Designing a nanobody against a muconolactone Delta-isomerase family protein

The target, from Aurantimicrobium: MSEFMVISTFKPGTDMSDVMKVVEEEKLKVKELQAAGRMGQIFLAVPQGKVFINLDAEDAVAAEAAVKELPMSAWWDLEVFTLSGKA

The starting nanobody, numbered sequentially along its chain: QVQLQESGGGLVQAGGSLRLSCAASGRTIDILIRGWYRQAPGKERELVATINLLGGRKYADSVRGRFTIARDNAKNTVYLQMNSLNPEDTAVYYCNATTLDLQEMEPYSYWGQGTQVTVSS

Computed backbone of the complex, before any changes:
């Protein structure tokens, strides 16, 4: 298991009213993944349209797949970073 | 908590222009969508225009091409430029902000007190 940060950026032209329709489903899935120990903290950079998601996964492909379980990922471009550690 | 204050309403002749402003204060970093709505006497409040955090804009069909919504993030202010006004645009105009509570992931909606726009023929 390794630690990852996935940076999720809302695609240009995203209709935020469509995103708001899945907020309850997103909330439930986030809680599920956190309870399973697969997802850590999530940081929102609302002014920049970005979501930073901490994950523990076997590899980068698994980290990306976990983020894609979230309903809002339909509107995201993802970047996956392997973390060397915490300062 | 977000507080909204509209300004810029008034009386204008048909064919004229008016610019409304909506200043936001409080916890504005959580605002996902800013908008303008209007309500004429005896009618229901209707959407006029929105702008989201990504700059995407939406307009009611009745105002498309005549009204423009714009945002100044440095001033936490949203504007509605209204051109080619006609008497049917007469209404109280309300600004709105939709936020998402980050801890509970709950949406909230905030409204200004409204500003009167009157278009005379």
């Amino acid at each position: 298991m390794s630690e990852f940060m996935v940076i999720s950026t809302f695609k240009p032209g995203t209709d935020m009213s469509d995103v708001m329709k899945v907020v309850e489903e997103e909330k439930l899935k986030v809680k599920e993944l956190q309870a399973a120990g697969r997802m850590g903290q999530i940081f929102l950079a609302v002014p920049q349209g970005k979501v930073f998601i901490n994950l523990d996964a076997e590899d980068a492909v698994a980290a990306e797949a976990a983020v894609k379980e979230l309903p809002m990922s339909a509107w995201w471009d993802l970047e996956v970073f392997t973390l060397s550690g915490k300062a | 908590q977000v507080q909204l204050q509209e300004s810029g309403g008034g009386l204008v002749q048909a064919g004229g222009s008016l610019r409304l402003s909506c200043a936001a204060s409080g916890r504005t970093i959580d605002i996902l969508i800013r908008g303008w709505y209007r309500q004429a006497p005896g009618k229901e409040r209707e959407l006029v225009a929105t702008i989201n955090l990504l700059g995407g804009r939406k307009y009611a069909d009745s105002v498309r091409g005549r009204f423009t919504i714009a945002r100044d993030n440095a001033k936490n202010t949203v504007y509605l430029q209204m051109n080619s006004l006609n008497p049917e645009d007469t209404a109280v105009y309300y600004c709105n902000a939709t936020t998402l509570d980050l801890q509970e992931m709950e949406p909230y909606s905030y409204w200004g007190q409204g500003t009167q726009v009157t278009v005379s023929s």

Every structure and every shift in binding described here comes from computation, not experiment.

How is the thermodynamic favourability of binding affected by p.Leu32Val, in the binder's CDR1? Prediction: It goes down. Leu32 rests against the target's Met20 and Val46, whereas the variant has no reliable binding pose. In this setting, the shorter valine may leave that hydrophobic patch poorly covered. The starting design remains the running best.

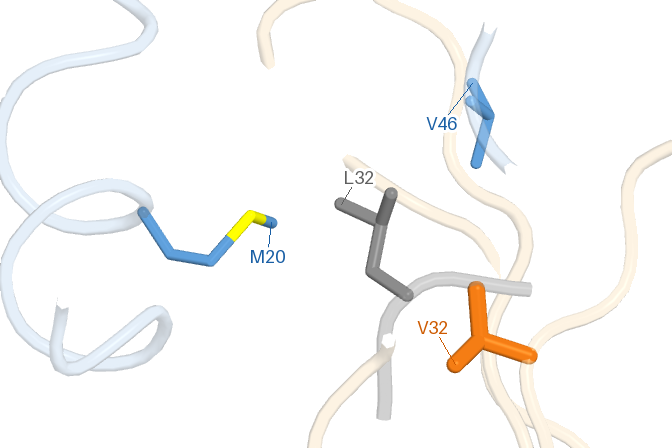
Close-up of p.Leu32Val overlaid on the earlier pose, with the old side chain gray, the new one orange and target Met20 and Val46 blue. Here and below, any dashes link polar atoms that lie close in one sampled model; the text counts only contacts that most of the models share.

Is the p.Asn52Tyr variant, in CDR2, an improvement over the running best? Prediction: No, it's a step backward. Asn52 hydrogen-bonds to the backbone of target Thr14 and touches Met16. With tyrosine the placement becomes uncertain, perhaps because the ring is too bulky to sit so near the target's backbone.

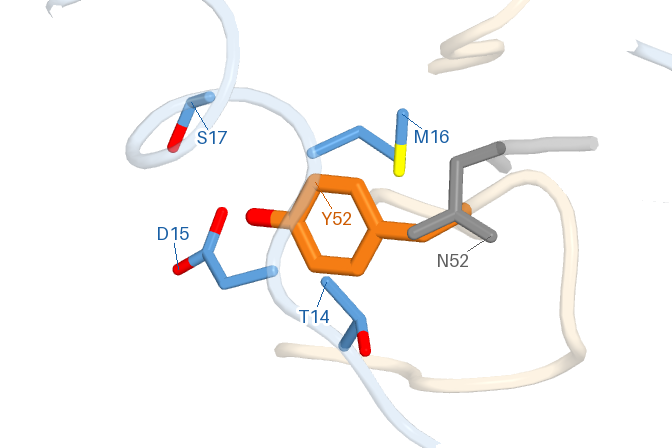
The p.Asn52Tyr change beside target Thr14, Asp15, Met16 and Ser17.

Would p.Gly56Lys, in CDR2, be a gain or a loss for binding? Prediction: A gain. Glycine makes no lasting contact, while lysine lies against the target's Gly13 and Asp15, where its positive charge plausibly suits the acidic loop. Binder Leu32 trades target Val46 for Met16, and binder Lys58 loses its hydrogen bond to Ser17. Lys56 joins the running best.

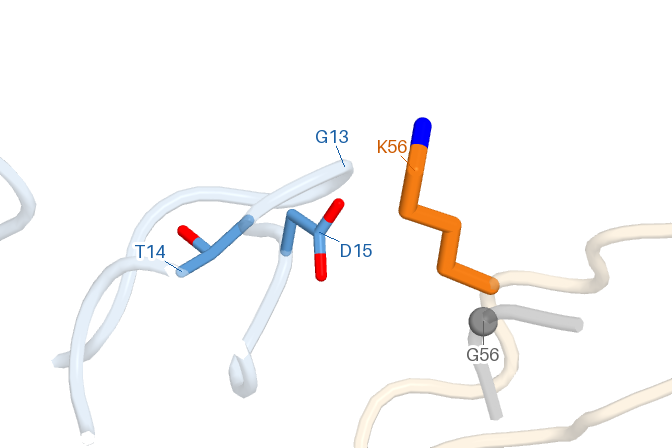
The p.Gly56Lys change with target Gly13, Thr14 and Asp15.

How does p.Leu32Pro, in CDR1, affect the favourability of binding? Prediction: It goes down sharply. Leucine now covers target Met16 and Met20, and proline leaves no dependable pose. Its short ring probably cannot replace that packing and may distort the loop.

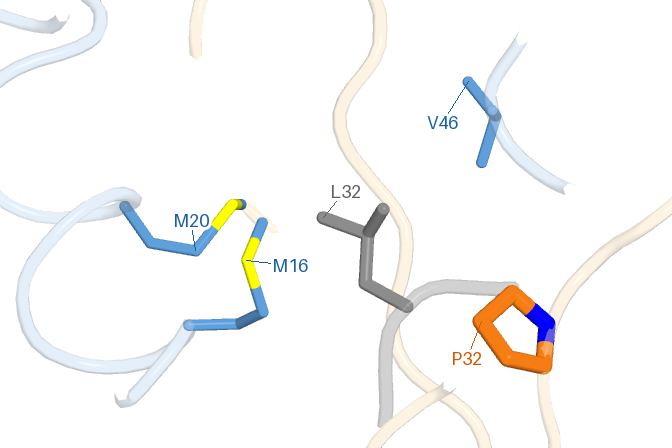
The p.Leu32Pro change overlaid on the earlier pose, near target Met16, Met20 and Val46.

Does p.Leu54Tyr, in CDR2, improve on the running best? Prediction: No, it's a large step backward. Leu54 nestles against target Phe10 and Thr14, but the tyrosine variant cannot be placed with confidence. The site may lack room for a rigid ring and its hydroxyl.

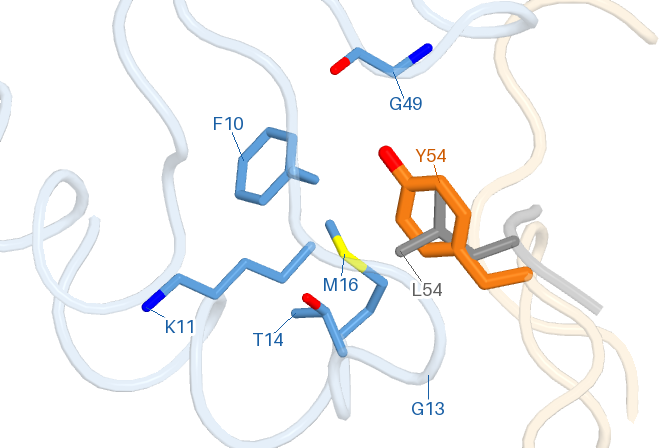
The p.Leu54Tyr change among target Phe10, Thr14, Met16 and Gly49.

Would p.Leu32His, in CDR1, be a gain or a loss? Prediction: A heavy loss. Leucine's packing against target Met16 and Met20 gives way to an uncertain pose. A polar imidazole is probably a poor partner for these greasy side chains.

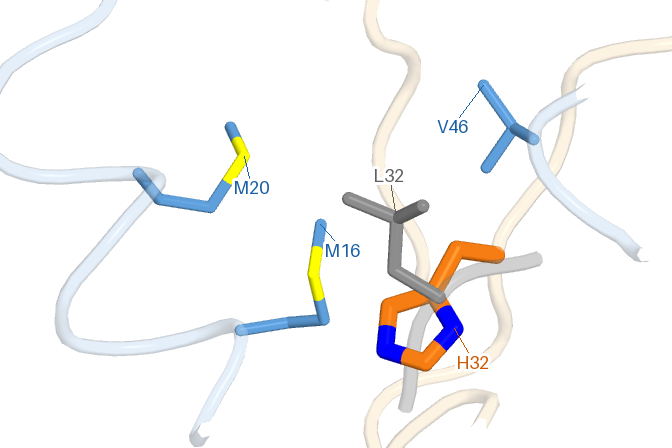
The p.Leu32His change near target Met16, Met20 and Val46.

What does p.Leu54Trp, in CDR2, do to the favourability of binding? Prediction: It falls steeply. No convincing arrangement replaces leucine's fit against target Phe10 and Thr14. Tryptophan is hydrophobic but much larger, so together with the tyrosine result this suggests a limit on size or shape.

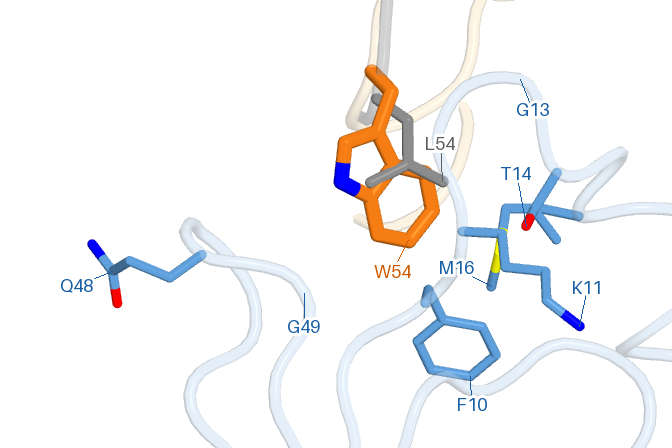
The p.Leu54Trp change among target Phe10, Thr14, Met16, Gln48 and Gly49.

Is the p.Leu32Arg variant, in CDR1, an improvement over the running best? Prediction: No, it's a major step backward. Again the pose is unresolved. Arginine would bring a charge to the target's Met16 and Met20, where leucine offers hydrocarbon, and burying that charge is likely to be costly.

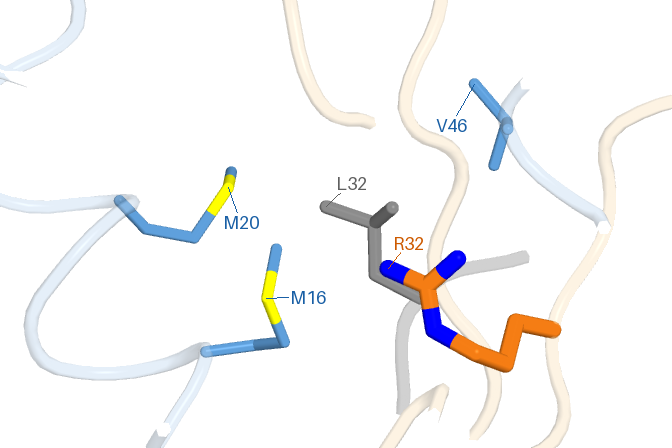
The p.Leu32Arg change overlaid on the earlier pose, near target Met16, Met20 and Val46.

Would p.Leu53Phe, in CDR2, be a gain or a loss? Prediction: Neither one. Phenylalanine keeps leucine's contacts with target Met16 and Val46 and adds Phe10 and Gly49. Binder Leu32 swaps Met20 for Val46, while binder Lys58 regains its packing on Asp15 and its hydrogen bond to Ser17. The broader contact brings no clear advantage, and leucine stays.

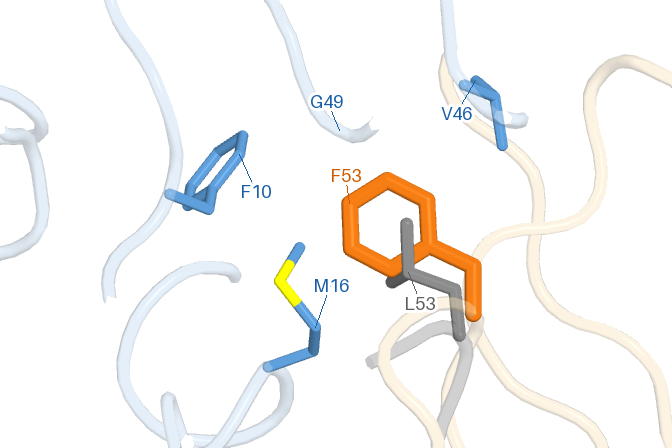
The p.Leu53Phe change with target Phe10, Met16, Val46 and Gly49.

How is the favourability of binding affected by p.Asn52Asp, in CDR2? Prediction: It goes up. The side chain still touches target Met16, but its hydrogen bond moves from the backbone of Thr14 to that of Met16. A carboxylate accepts hydrogen bonds well, which may outweigh the like charge of target Asp15 nearby.

Around it, binder Leu32 exchanges Met16 for Val46, Leu54 gains Met16 and Lys58 settles against Asp15, while Leu53 lets go of Val46 and Lys56 of Gly13. Asp52 is carried forward.

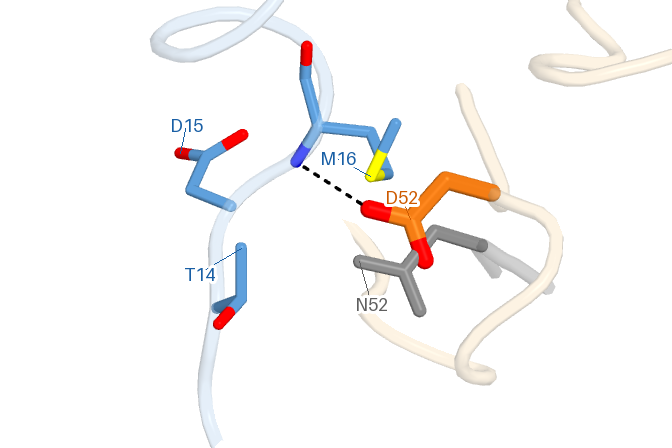
The p.Asn52Asp change beside target Thr14, Asp15 and Met16.

Does p.Asp30Trp, in CDR1, improve on the running best? Prediction: No, it's a step backward. Aspartate only grazes target Val46, and tryptophan leans firmly on it. However, binder Ile29 loses its packing with Pro47, Leu32 with Val46 and Lys58 with Asp15. The large ring seems to gain its contact at the expense of others.

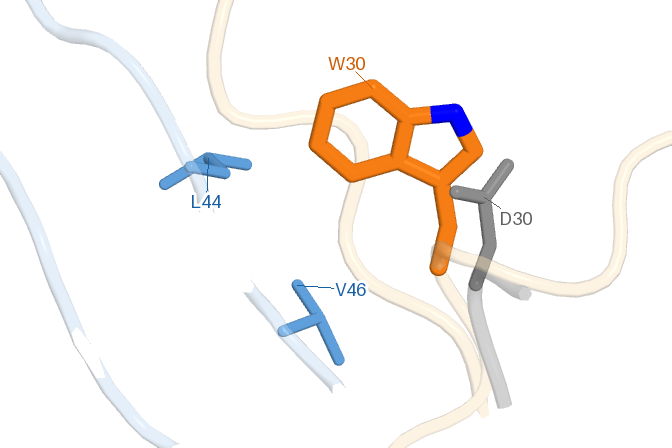
The p.Asp30Trp change near target Leu44 and Val46.

Would p.Leu53Asn, in CDR2, be a gain or a loss? Prediction: A gain. Leucine touches target Met16, whereas asparagine sits against Val46 and hydrogen-bonds to its backbone. Satisfying a backbone polar group appears to be worth more here than the extra nonpolar surface phenylalanine offered. Asn53 enters the running best.

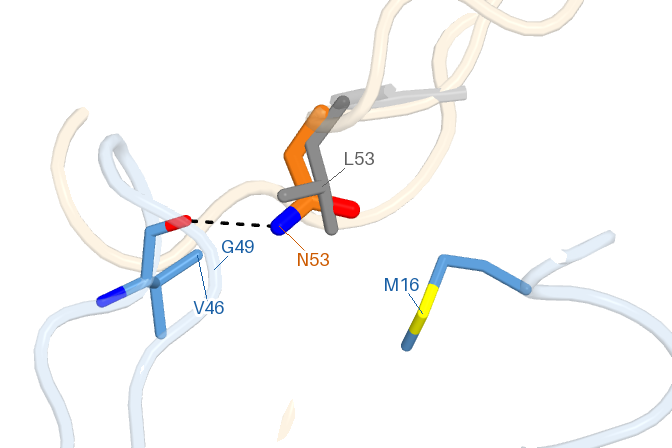
The p.Leu53Asn change with target Met16, Val46 and Gly49.

How does p.Leu102Ala, in CDR3, affect the favourability of binding? Prediction: It goes up. Both side chains meet target Leu44, and binder Leu32 recovers contact with Met16. A methyl group may let the binder settle more comfortably, though the contacts do not fully explain the gain. Ala102 is kept.

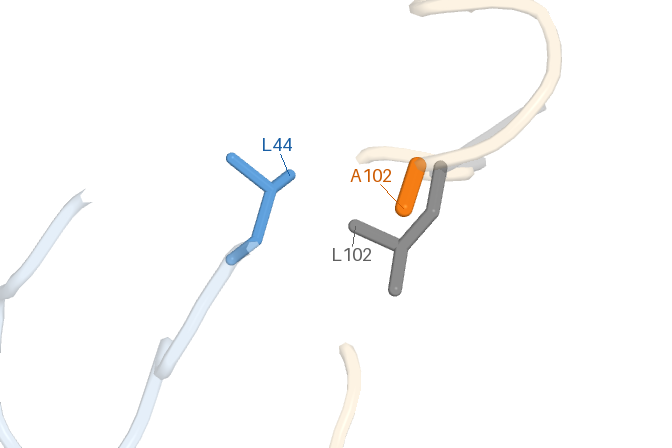
The p.Leu102Ala change next to target Leu44.

Is the p.Ile31Thr variant, in CDR1, an improvement over the running best? Prediction: No, it's on par. Either residue merely brushes target Val46, so added polarity here probably matters little. Isoleucine stays.

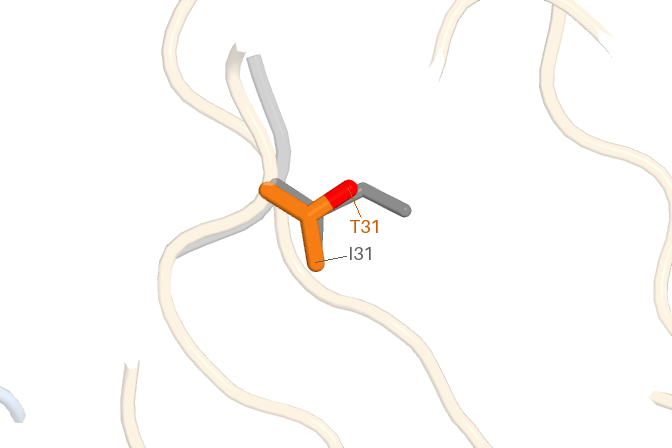
The p.Ile31Thr change, with no target residue near enough to be drawn.

Would p.Glu106Arg, in CDR3, be a gain or a loss? Prediction: Neither one. Glutamate forms a salt bridge with target Lys27 but also lies near the like-charged Glu24. Arginine makes no persistent contact, and binder Leu100 picks up Leu44. Losing an attraction and a repulsion together may roughly cancel out. Glutamate stays.

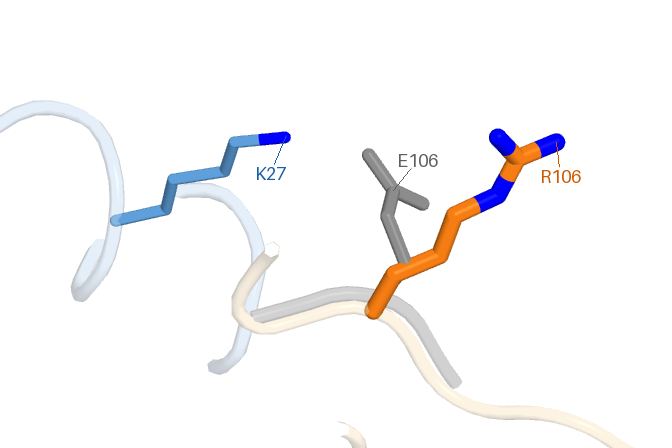
The p.Glu106Arg change near target Lys27.

How is the favourability of binding affected by p.Leu32Val in CDR1 together with p.Pro107Leu in CDR3? Prediction: It goes up. Val32 retains target Met16 and Met20 but gives up Val46. Leu107 keeps proline's contact with Met20 and extends to Val23, and binder Leu100 gains Leu44.

Wider coverage of the target's helix may offset the shorter side chain at 32. Valine alone was unfavourable in the starting design, but the background has since changed and Leu107 is never tried alone, so neither change can take the credit. Both are carried forward.

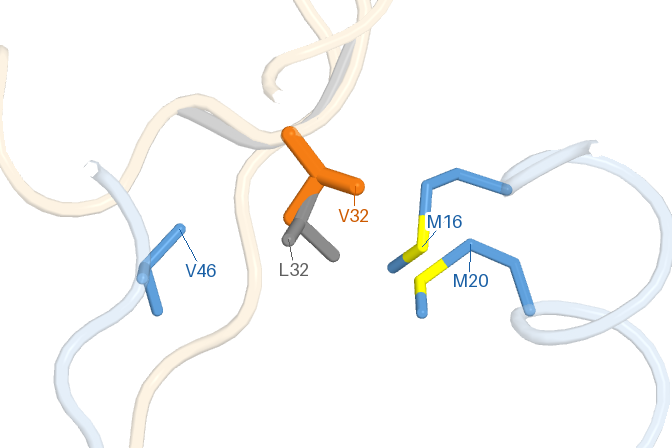
The p.Leu32Val change from this pair, with target Met16, Met20 and Val46.

Does p.Thr98Leu, in CDR3, improve on the running best? Prediction: No, it's a large step backward. Thr98 has no stable contact with the target, yet leucine leaves the pose in doubt. Contacts do not explain this, though the larger side chain might disturb the base of the loop.

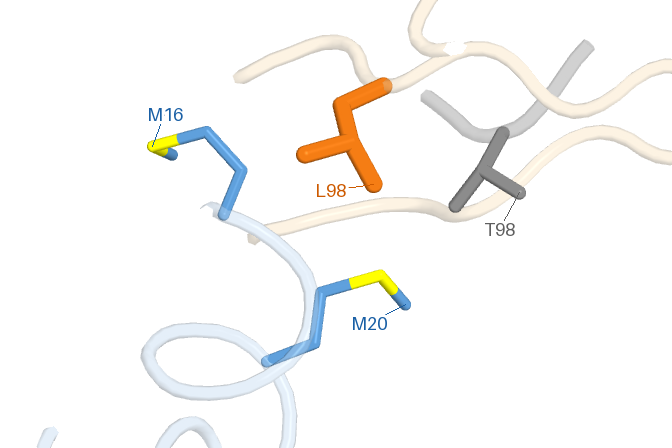
The p.Thr98Leu change with target Met16 and Met20.

The best design overall carries p.Leu32Val, p.Asn52Asp, p.Leu53Asn, p.Gly56Lys, p.Leu102Ala and p.Pro107Leu. It is predicted to bind far better than the start, with a confidently modelled interface.

Its sequence is: QVQLQESGGGLVQAGGSLRLSCAASGRTIDIVIRGWYRQAPGKERELVATIDNLGKRKYADSVRGRFTIARDNAKNTVYLQMNSLNPEDTAVYYCNATTLDAQEMELYSYWGQGTQVTVSS

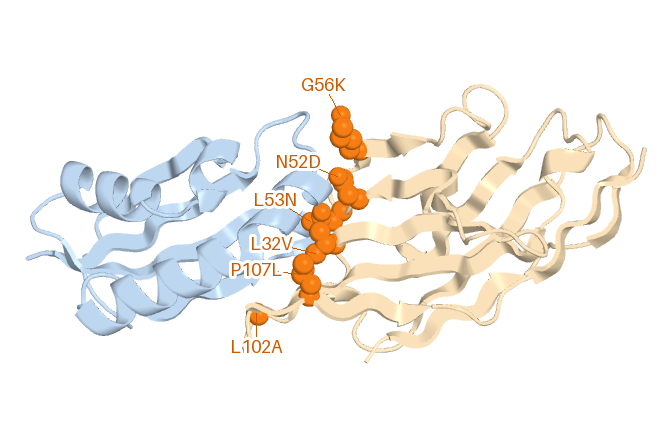
The final complex, with the target pale blue, the binder pale orange and side chains that differ from the start as orange spheres.

On this target, the predictions favor aliphatic side chains over the hydrophobic surface. Binder Val32 and Leu107, introduced together, cover target Met16, Met20 and Val23, while binder Leu54 fits against Phe10, Thr14 and Met16. A small Ala102 suffices beside target Leu44. Binder Ile29 meets Pro47, Leu100 meets Val23 and Leu44, and Met105 lies along Glu26, Lys27 and Val30.

They also favor small polar residues facing the target's backbone, with binder Asp52 bonding to Met16 and Asn53 to Val46, and lysines at binder positions 56 and 58 beside target Asp15. The salt bridge from binder Glu106 to target Lys27 appears dispensable. The changes to avoid in the binder are large aromatics at 30, 52 and 54, proline, histidine or arginine at 32, and leucine at 98.